Designing a nanobody against an ArsR/SmtB family regulator from Facklamia lactis

This site on an ArsR/SmtB family transcription factor from Facklamia lactis poses a mixed chemical problem. Leucines, phenylalanines and a cysteine lie among glutamates, beside a glycine-containing loop, so a binder has to cover greasy surface while accommodating charges and backbone groups that are costly to take out of water.

Target sequence: MNYEKLSDTLKSIADPNRLQIIELLSCGGLKACEILEFFNFSQPTLSYHMKVLCSEDLVHKSKEGRWIFYTLNEDKIAEIDSHLHQIFTKDKDHCLCDPIIKQRKKEKSND

Starting nanobody (VHH): DVQLQASGGGSVQAGGSLRLSCVASQNILSKYIMGWYRQVPGSQRERVALILGRMTRYAGSVEGRFTISRDNAKNSIYLQMNNLKPEDSAVYYCRADSGDDYWGQGTQVTVSS

Predicted structure:
Amino acid sequence: MNYEKLSDTLKSIADPNRLQIIELLSCGGLKACEILEFFNFSQPTLSYHMKVLCSEDLVHKSKEGRWIFYTLNEDKIAEIDSHLHQIFTKDKDHCLCDPIIKQRKKEKSND
Amino acid sequence: DVQLQASGGGSVQAGGSLRLSCVASQNILSKYIMGWYRQVPGSQRERVALILGRMTRYAGSVEGRFTISRDNAKNSIYLQMNNLKPEDSAVYYCRADSGDDYWGQGTQVTVSS
């Protein structure tokens, strides 16, 4: 796992608006004007947020005629989810506290 | 060709509650931005609430009092309106945004003080 790269990606989503944008896009791709209906900020502000998300490959931008269309990079999202799940999951084989805590059924044993 | 049928309006005293319903003629709720708008005669239609997936958005004047929800099995969205005020009196319309706008006929809400 590349912690530096993961950290940079997590920094890009550590913003209330960008978290909500990602959640909106989980239903499928949306036009910029559709995303704006859910927020009180301007199109330049949306463009800034989407530039941040695109720079970390979380969102893909495309042009369809005169409209800008955004979609989630589902593979990238799944990768981040997997890395966070691994970080938050106890490592039973290497966690010294787990054997000690679990000894409630075996008495206090030789640590 | 989507048709929207709104219902549930009526007269209520200030502080009361109403629940509006909107039924779509087709199964469109999962991918369409659905919403409630309201209009007082002589004014522009104003956005009250939006829903897409789990995400909701409310006008500041109704936040904390109104709740939009949906039931995909019934092709319906709802607007629960609590603690109603006289300024909430209007014709309420449901909307489906799929690139083209579809509007319901509207249902009148009247709140007396």

All structures and binding effects here are computed predictions, not measurements. Numbering is sequential along each chain, with no antibody scheme. Edits are always in the binder, and each mutant is compared with the parent, the best design up to that point.

1. I33->R/L52->W/R57->H ranks lower than the parent. In the parent, I33 in CDR1 rests against target E34 and F38, L52 in CDR2 covers target C27, L30 and F38, and R57 hydrogen-bonds to target N40 and the F38 backbone. The mutant cannot be placed reliably. Added charge and bulk around a nonpolar patch may be responsible, but no single edit can be blamed.

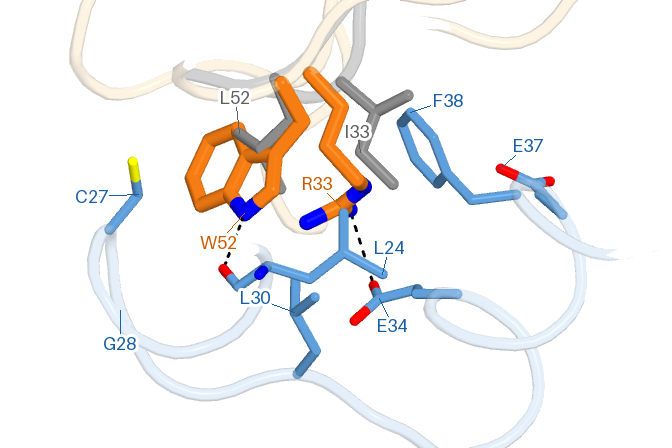
L52->W and I33->R near target C27, L30, E34 and F38, with old side chains gray, new ones orange and target residues blue. These views use one predicted model apiece and draw its polar contacts as dashes; the text goes by what most predictions agree on, which may be fewer bonds.

2. L50->G/R57->E/D97->N ranks far worse. Its binding geometry is uncertain, so the explanation is an inference from the parent. Glycine removes the side chain that L50 lays against target E37 and F38, and glutamate reverses the charge of R57 near an acidic surface. Any benefit from neutralizing D97, close to target E34 and E37, is hidden.

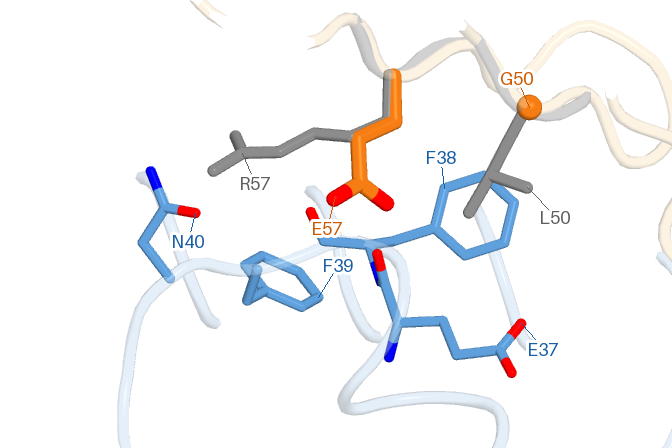
R57->E and L50->G, with the mutant laid onto the parent's pose, beside target E37, F38, F39 and N40.

3. With S30->T/I51->L, the ranking is essentially unchanged and the parent stays. Before and after, binder position 30 only grazes target C27, and position 51 only grazes target F38. Conservative swaps at such marginal contacts probably have little to alter.

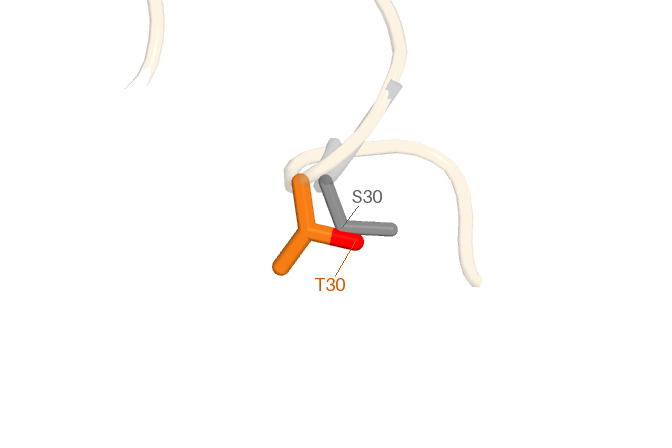
S30->T, with no target residue near enough to be drawn.

4. L52->E/T56->M is much less likely to bind, by the model, and no dependable pose emerges. T56 hardly reaches target F38, whereas L52 sits against target C27, L30 and F38. The likelier culprit is therefore the glutamate, since a carboxylate there would give up water for mostly nonpolar neighbors.

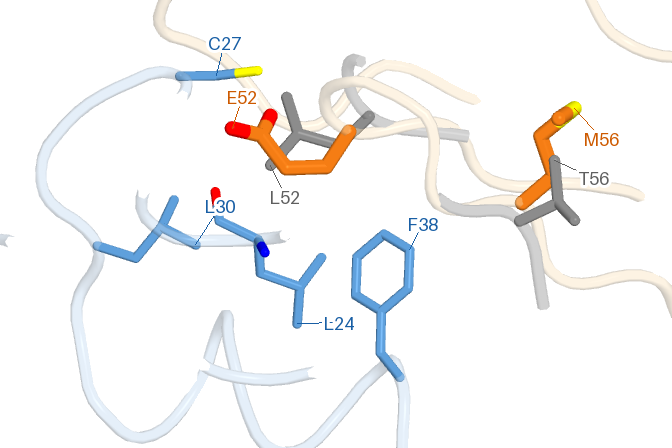
L52->E and T56->M with target L24, C27, L30 and F38.

5. With D97->F/S98->R in CDR3, the modelled interface improves greatly, and this becomes the parent. D97 holds a negative charge near target E34 and E37, while phenylalanine packs against both. S98 has no lasting contact, but arginine lies along target G28 and L30 and hydrogen-bonds to the backbone of C27, G28 and G29. Binder framework residue R47 also gains a salt bridge to target E37, and the binder's G99 backbone bonds to target E34. Relieving repulsion and gripping the loop plausibly both help, though their shares cannot be separated.

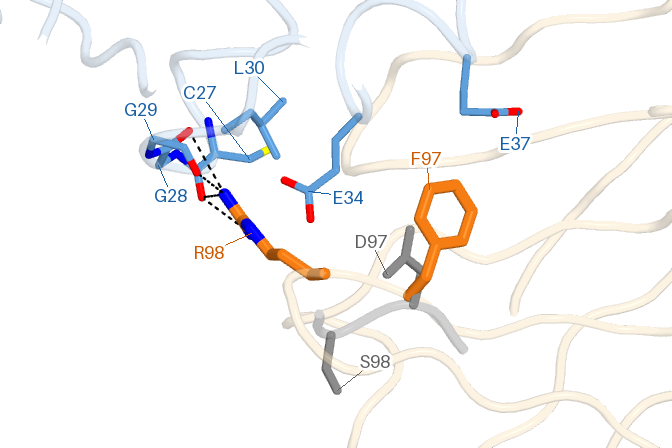
S98->R and D97->F with target C27, G28, G29, L30, E34 and E37.

6. M55->E/R98->M ranks far lower. The mutant's placement is unresolved, but the parent suggests why it suffers. M55 lies against target Q20, E23 and L24, so a glutamate there would meet a like charge. Methionine at 98 keeps a long chain but cannot donate arginine's hydrogen bonds to the target loop.

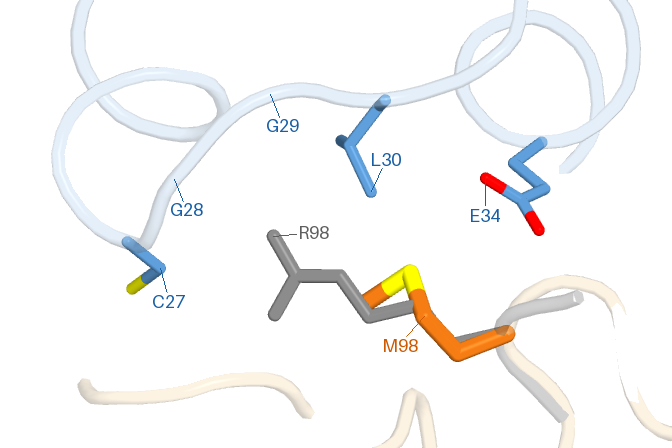
R98->M, with the mutant laid onto the parent's pose, near target C27, G28, G29 and L30.

7. R54->N/G99->S ranks worse. R54 forms a salt bridge with target E23, which the shorter, neutral asparagine scarcely reaches. Serine at 99 preserves the backbone hydrogen bond to target E34, so the missing charge pair is the more probable cause.

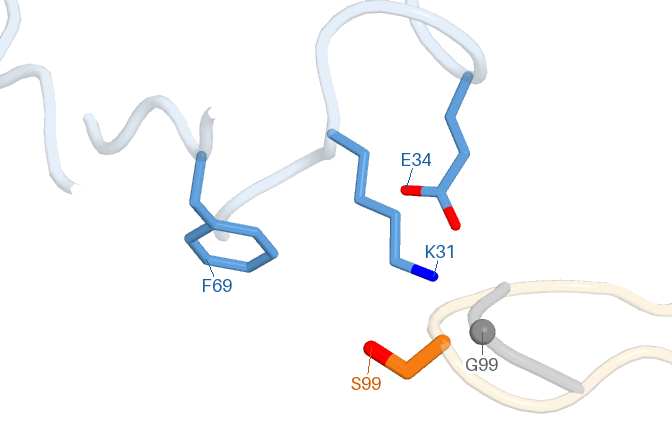
G99->S with target K31, E34 and F69.

8. With R54->H/R95->H, the modelled interface deteriorates sharply. Histidine is shorter than arginine and mostly uncharged at neutral pH, and the bridge from position 54 to target E23 disappears again. Position 95 loses its faint contact with target E37, and binder R98 no longer packs against target L30. Removing two positive charges opposite an acidic surface may explain the size of the drop.

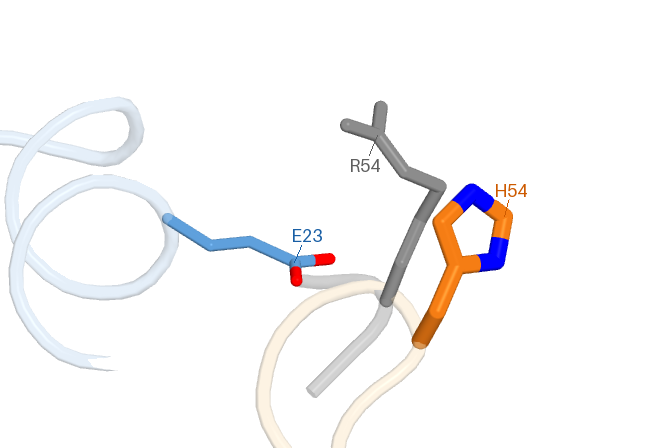
R54->H with target E23.

9. I51->N/R98->G/G99->N ranks much lower. Glycine at 98 gives up arginine's packing and its hydrogen bonds to the target backbone at C27, G28 and G29. The new N99 leans on target G28 and bonds to the G29 backbone, but apparently cannot compensate, even with binder M55 now reaching target F38. Position 51 stays marginal.

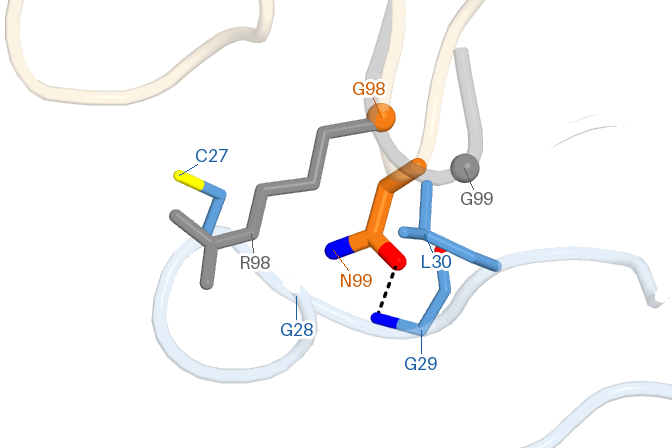
R98->G and G99->N, with the parent laid onto the mutant's pose, beside target C27, G28, G29 and L30.

10. L52->P/R57->H is far less likely to bind, by the model. Proline keeps contact with target L24 and F38 but leaves C27 and L30, and it may also strain CDR2. Histidine at 57 retains the target F38 contacts without the hydrogen bond to N40. Contacts shift elsewhere too, with the salt bridge to target E37 passing from binder R47 to R95. Poorer coverage of the nonpolar patch is a reasonable suspect.

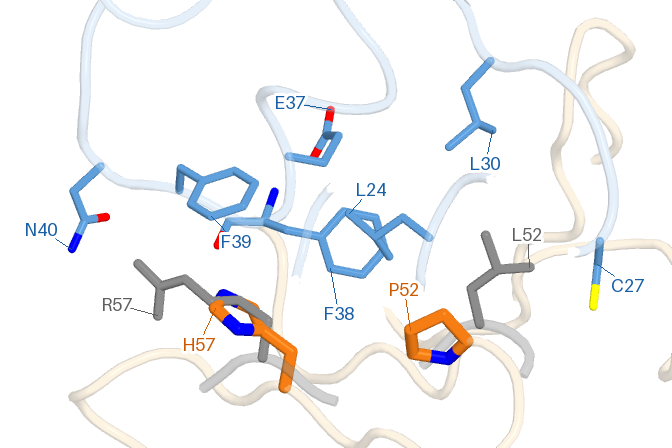
R57->H and L52->P with target L24, C27, L30, F38 and N40.

11. L52->F/M55->V ranks higher and is carried forward. Phenylalanine meets the same target residues as leucine (L24, C27, L30 and F38) with a broader face. Valine keeps target E23 and L24 and trades Q20 for F38. Binder I33 gains packing against target L30, as does binder R54 against target E23, although R98 loses its bonds to the target C27 and G28 backbone. A snugger hydrophobic fit seems to outweigh that loss.

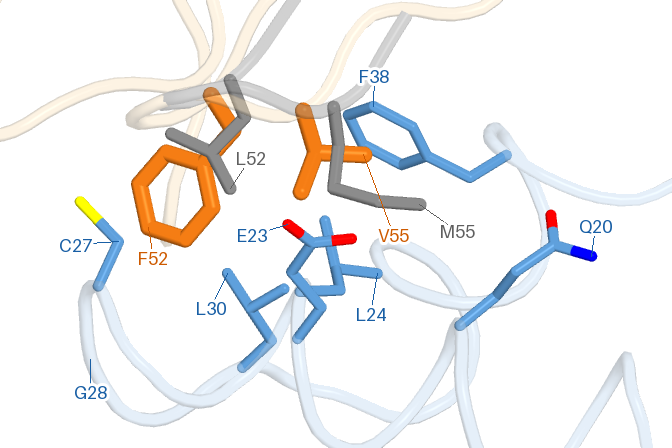
L52->F and M55->V with target Q20, E23, L24, C27, L30 and F38.

12. K31->R/F52->L/R57->N ranks worse. Binder position 31 has no stable contact either way. Leucine touches the same target residues as phenylalanine, while asparagine at 57 drops the bond to target N40. Binder R98 recovers its loop bonds, but I33 leaves target L30 and R47 loses its bridge to target E37. The smaller side chains at 52 and 57 could each contribute.

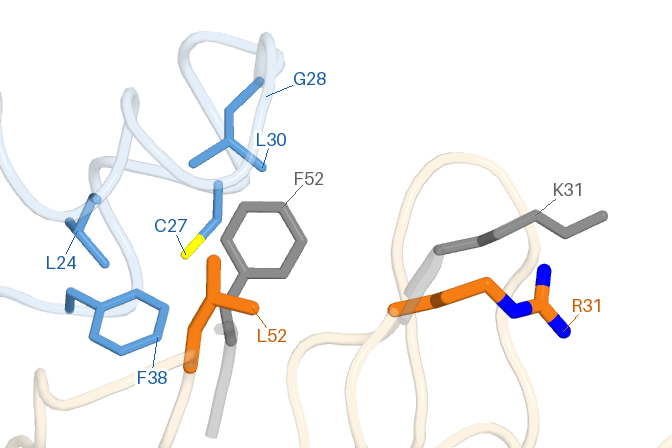
F52->L and K31->R with target L24, C27, L30 and F38.

13. With R57->N/F97->S, the modelled interface deteriorates. Serine makes none of phenylalanine's contacts with target E34 and E37, and asparagine again holds target F38 but misses N40. Binder R95 replaces R47 in the bridge to target E37. The result hints that the ring at 97 offers more than the absence of a negative charge, though the edit at 57 confounds this.

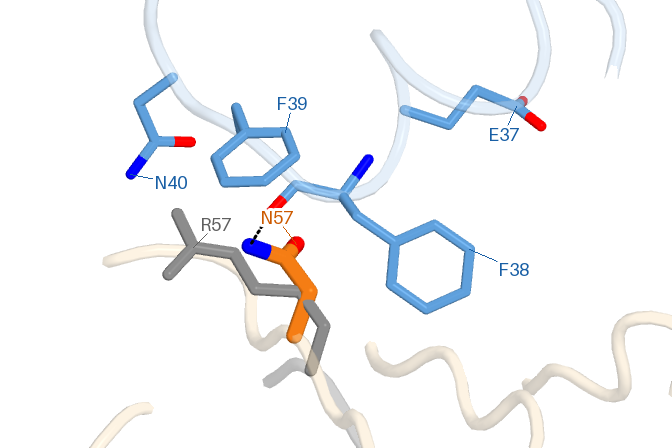
R57->N with target E37, F38, F39 and N40.

14. G53->H/R98->L ranks far worse. Histidine adds packing against target C27, and leucine still touches target L30 but loses the hydrogen bond to the G29 backbone. Among other shifts, binder I33 leaves target L30 and E34, and R57 swaps target N40 for Q20. Nonpolar contact alone seems insufficient at 98, although replacing glycine at 53 may also disturb CDR2.

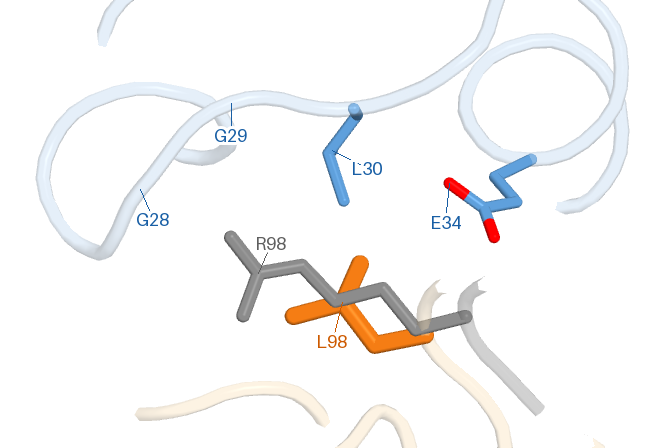
R98->L with target G28, G29, L30 and E34.

15. I28->V/M34->V/I51->N ranks better and becomes the parent. Binder positions 28 and 34 have no persistent target contact before or after, and 51 still only brushes target F38. Binder R47 even loses its salt bridge to target E37, and R57 its bond to target N40. The contacts do not explain this gain.

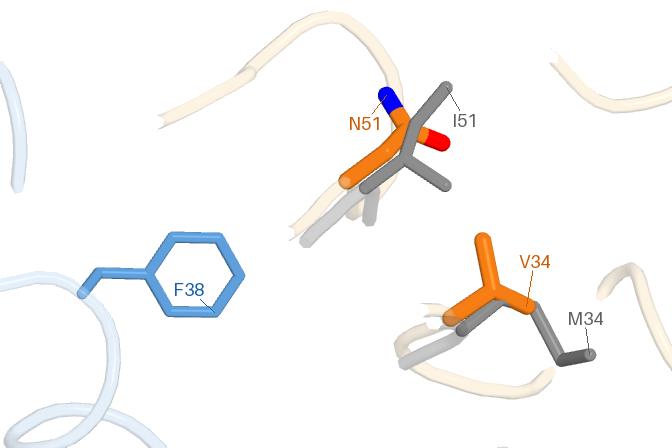
I51->N and M34->V with target F38.

16. V55->K/R95->Y/F97->K is much less likely to bind, by the model, and cannot be positioned with confidence. In the parent, V55 packs against target E23, L24 and F38, R95 pairs with target E37, and F97 covers target E34 and E37. Lysines might seem suited to these glutamates, but they probably sacrifice nonpolar packing, while tyrosine cannot form the salt bridge.

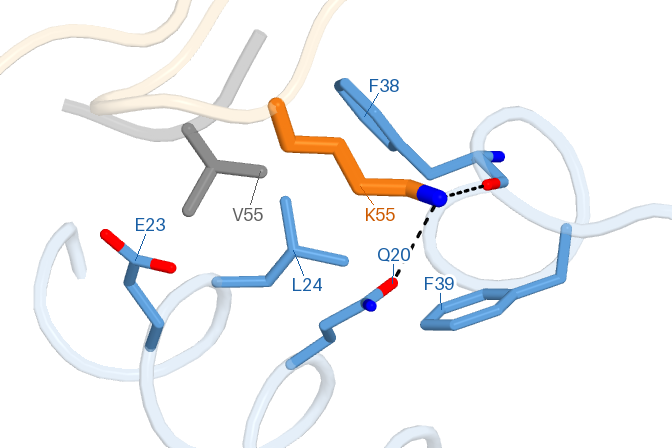
V55->K with target Q20, E23, L24, F38 and F39.

The best design overall is mutant 15, which carries I28->V/M34->V/I51->N/L52->F/M55->V/D97->F/S98->R. It ranks far higher than the start, and its interface is predicted with confidence.

Final sequence: DVQLQASGGGSVQAGGSLRLSCVASQNVLSKYIVGWYRQVPGSQRERVALNFGRVTRYAGSVEGRFTISRDNAKNSIYLQMNNLKPEDSAVYYCRAFRGDDYWGQGTQVTVSS

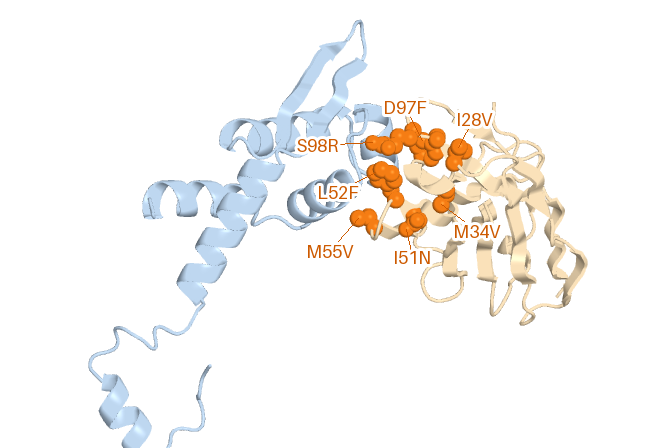
The whole final complex, with the target pale blue, the binder pale orange and side chains that differ from the start as orange spheres.

The predictions favor a hydrophobic center over target L24, L30 and F38, supplied by binder I33, L50, F52 and V55, with binder F97 lying against target E34 and E37. Around it they favor arginines with specific partners: R54 with target E23, R95 with target E37, R57 with the target F38 backbone, and R98 with the target loop backbone at G29. In the binder framework, Y37 and R47 add hydrogen bonds to target E37, and R47 also bonds to target N40.

The predictions disfavor acidic residues at binder positions 52, 55, 57 and 97, positive charges in place of the packing residues at 33, 55 and 97, proline at 52, and replacing those arginines, especially R98. Because every mutant combines edits, these preferences are inferences, but together they suggest keeping the center nonpolar and placing positive charge where it can reach a carboxylate or a backbone carbonyl.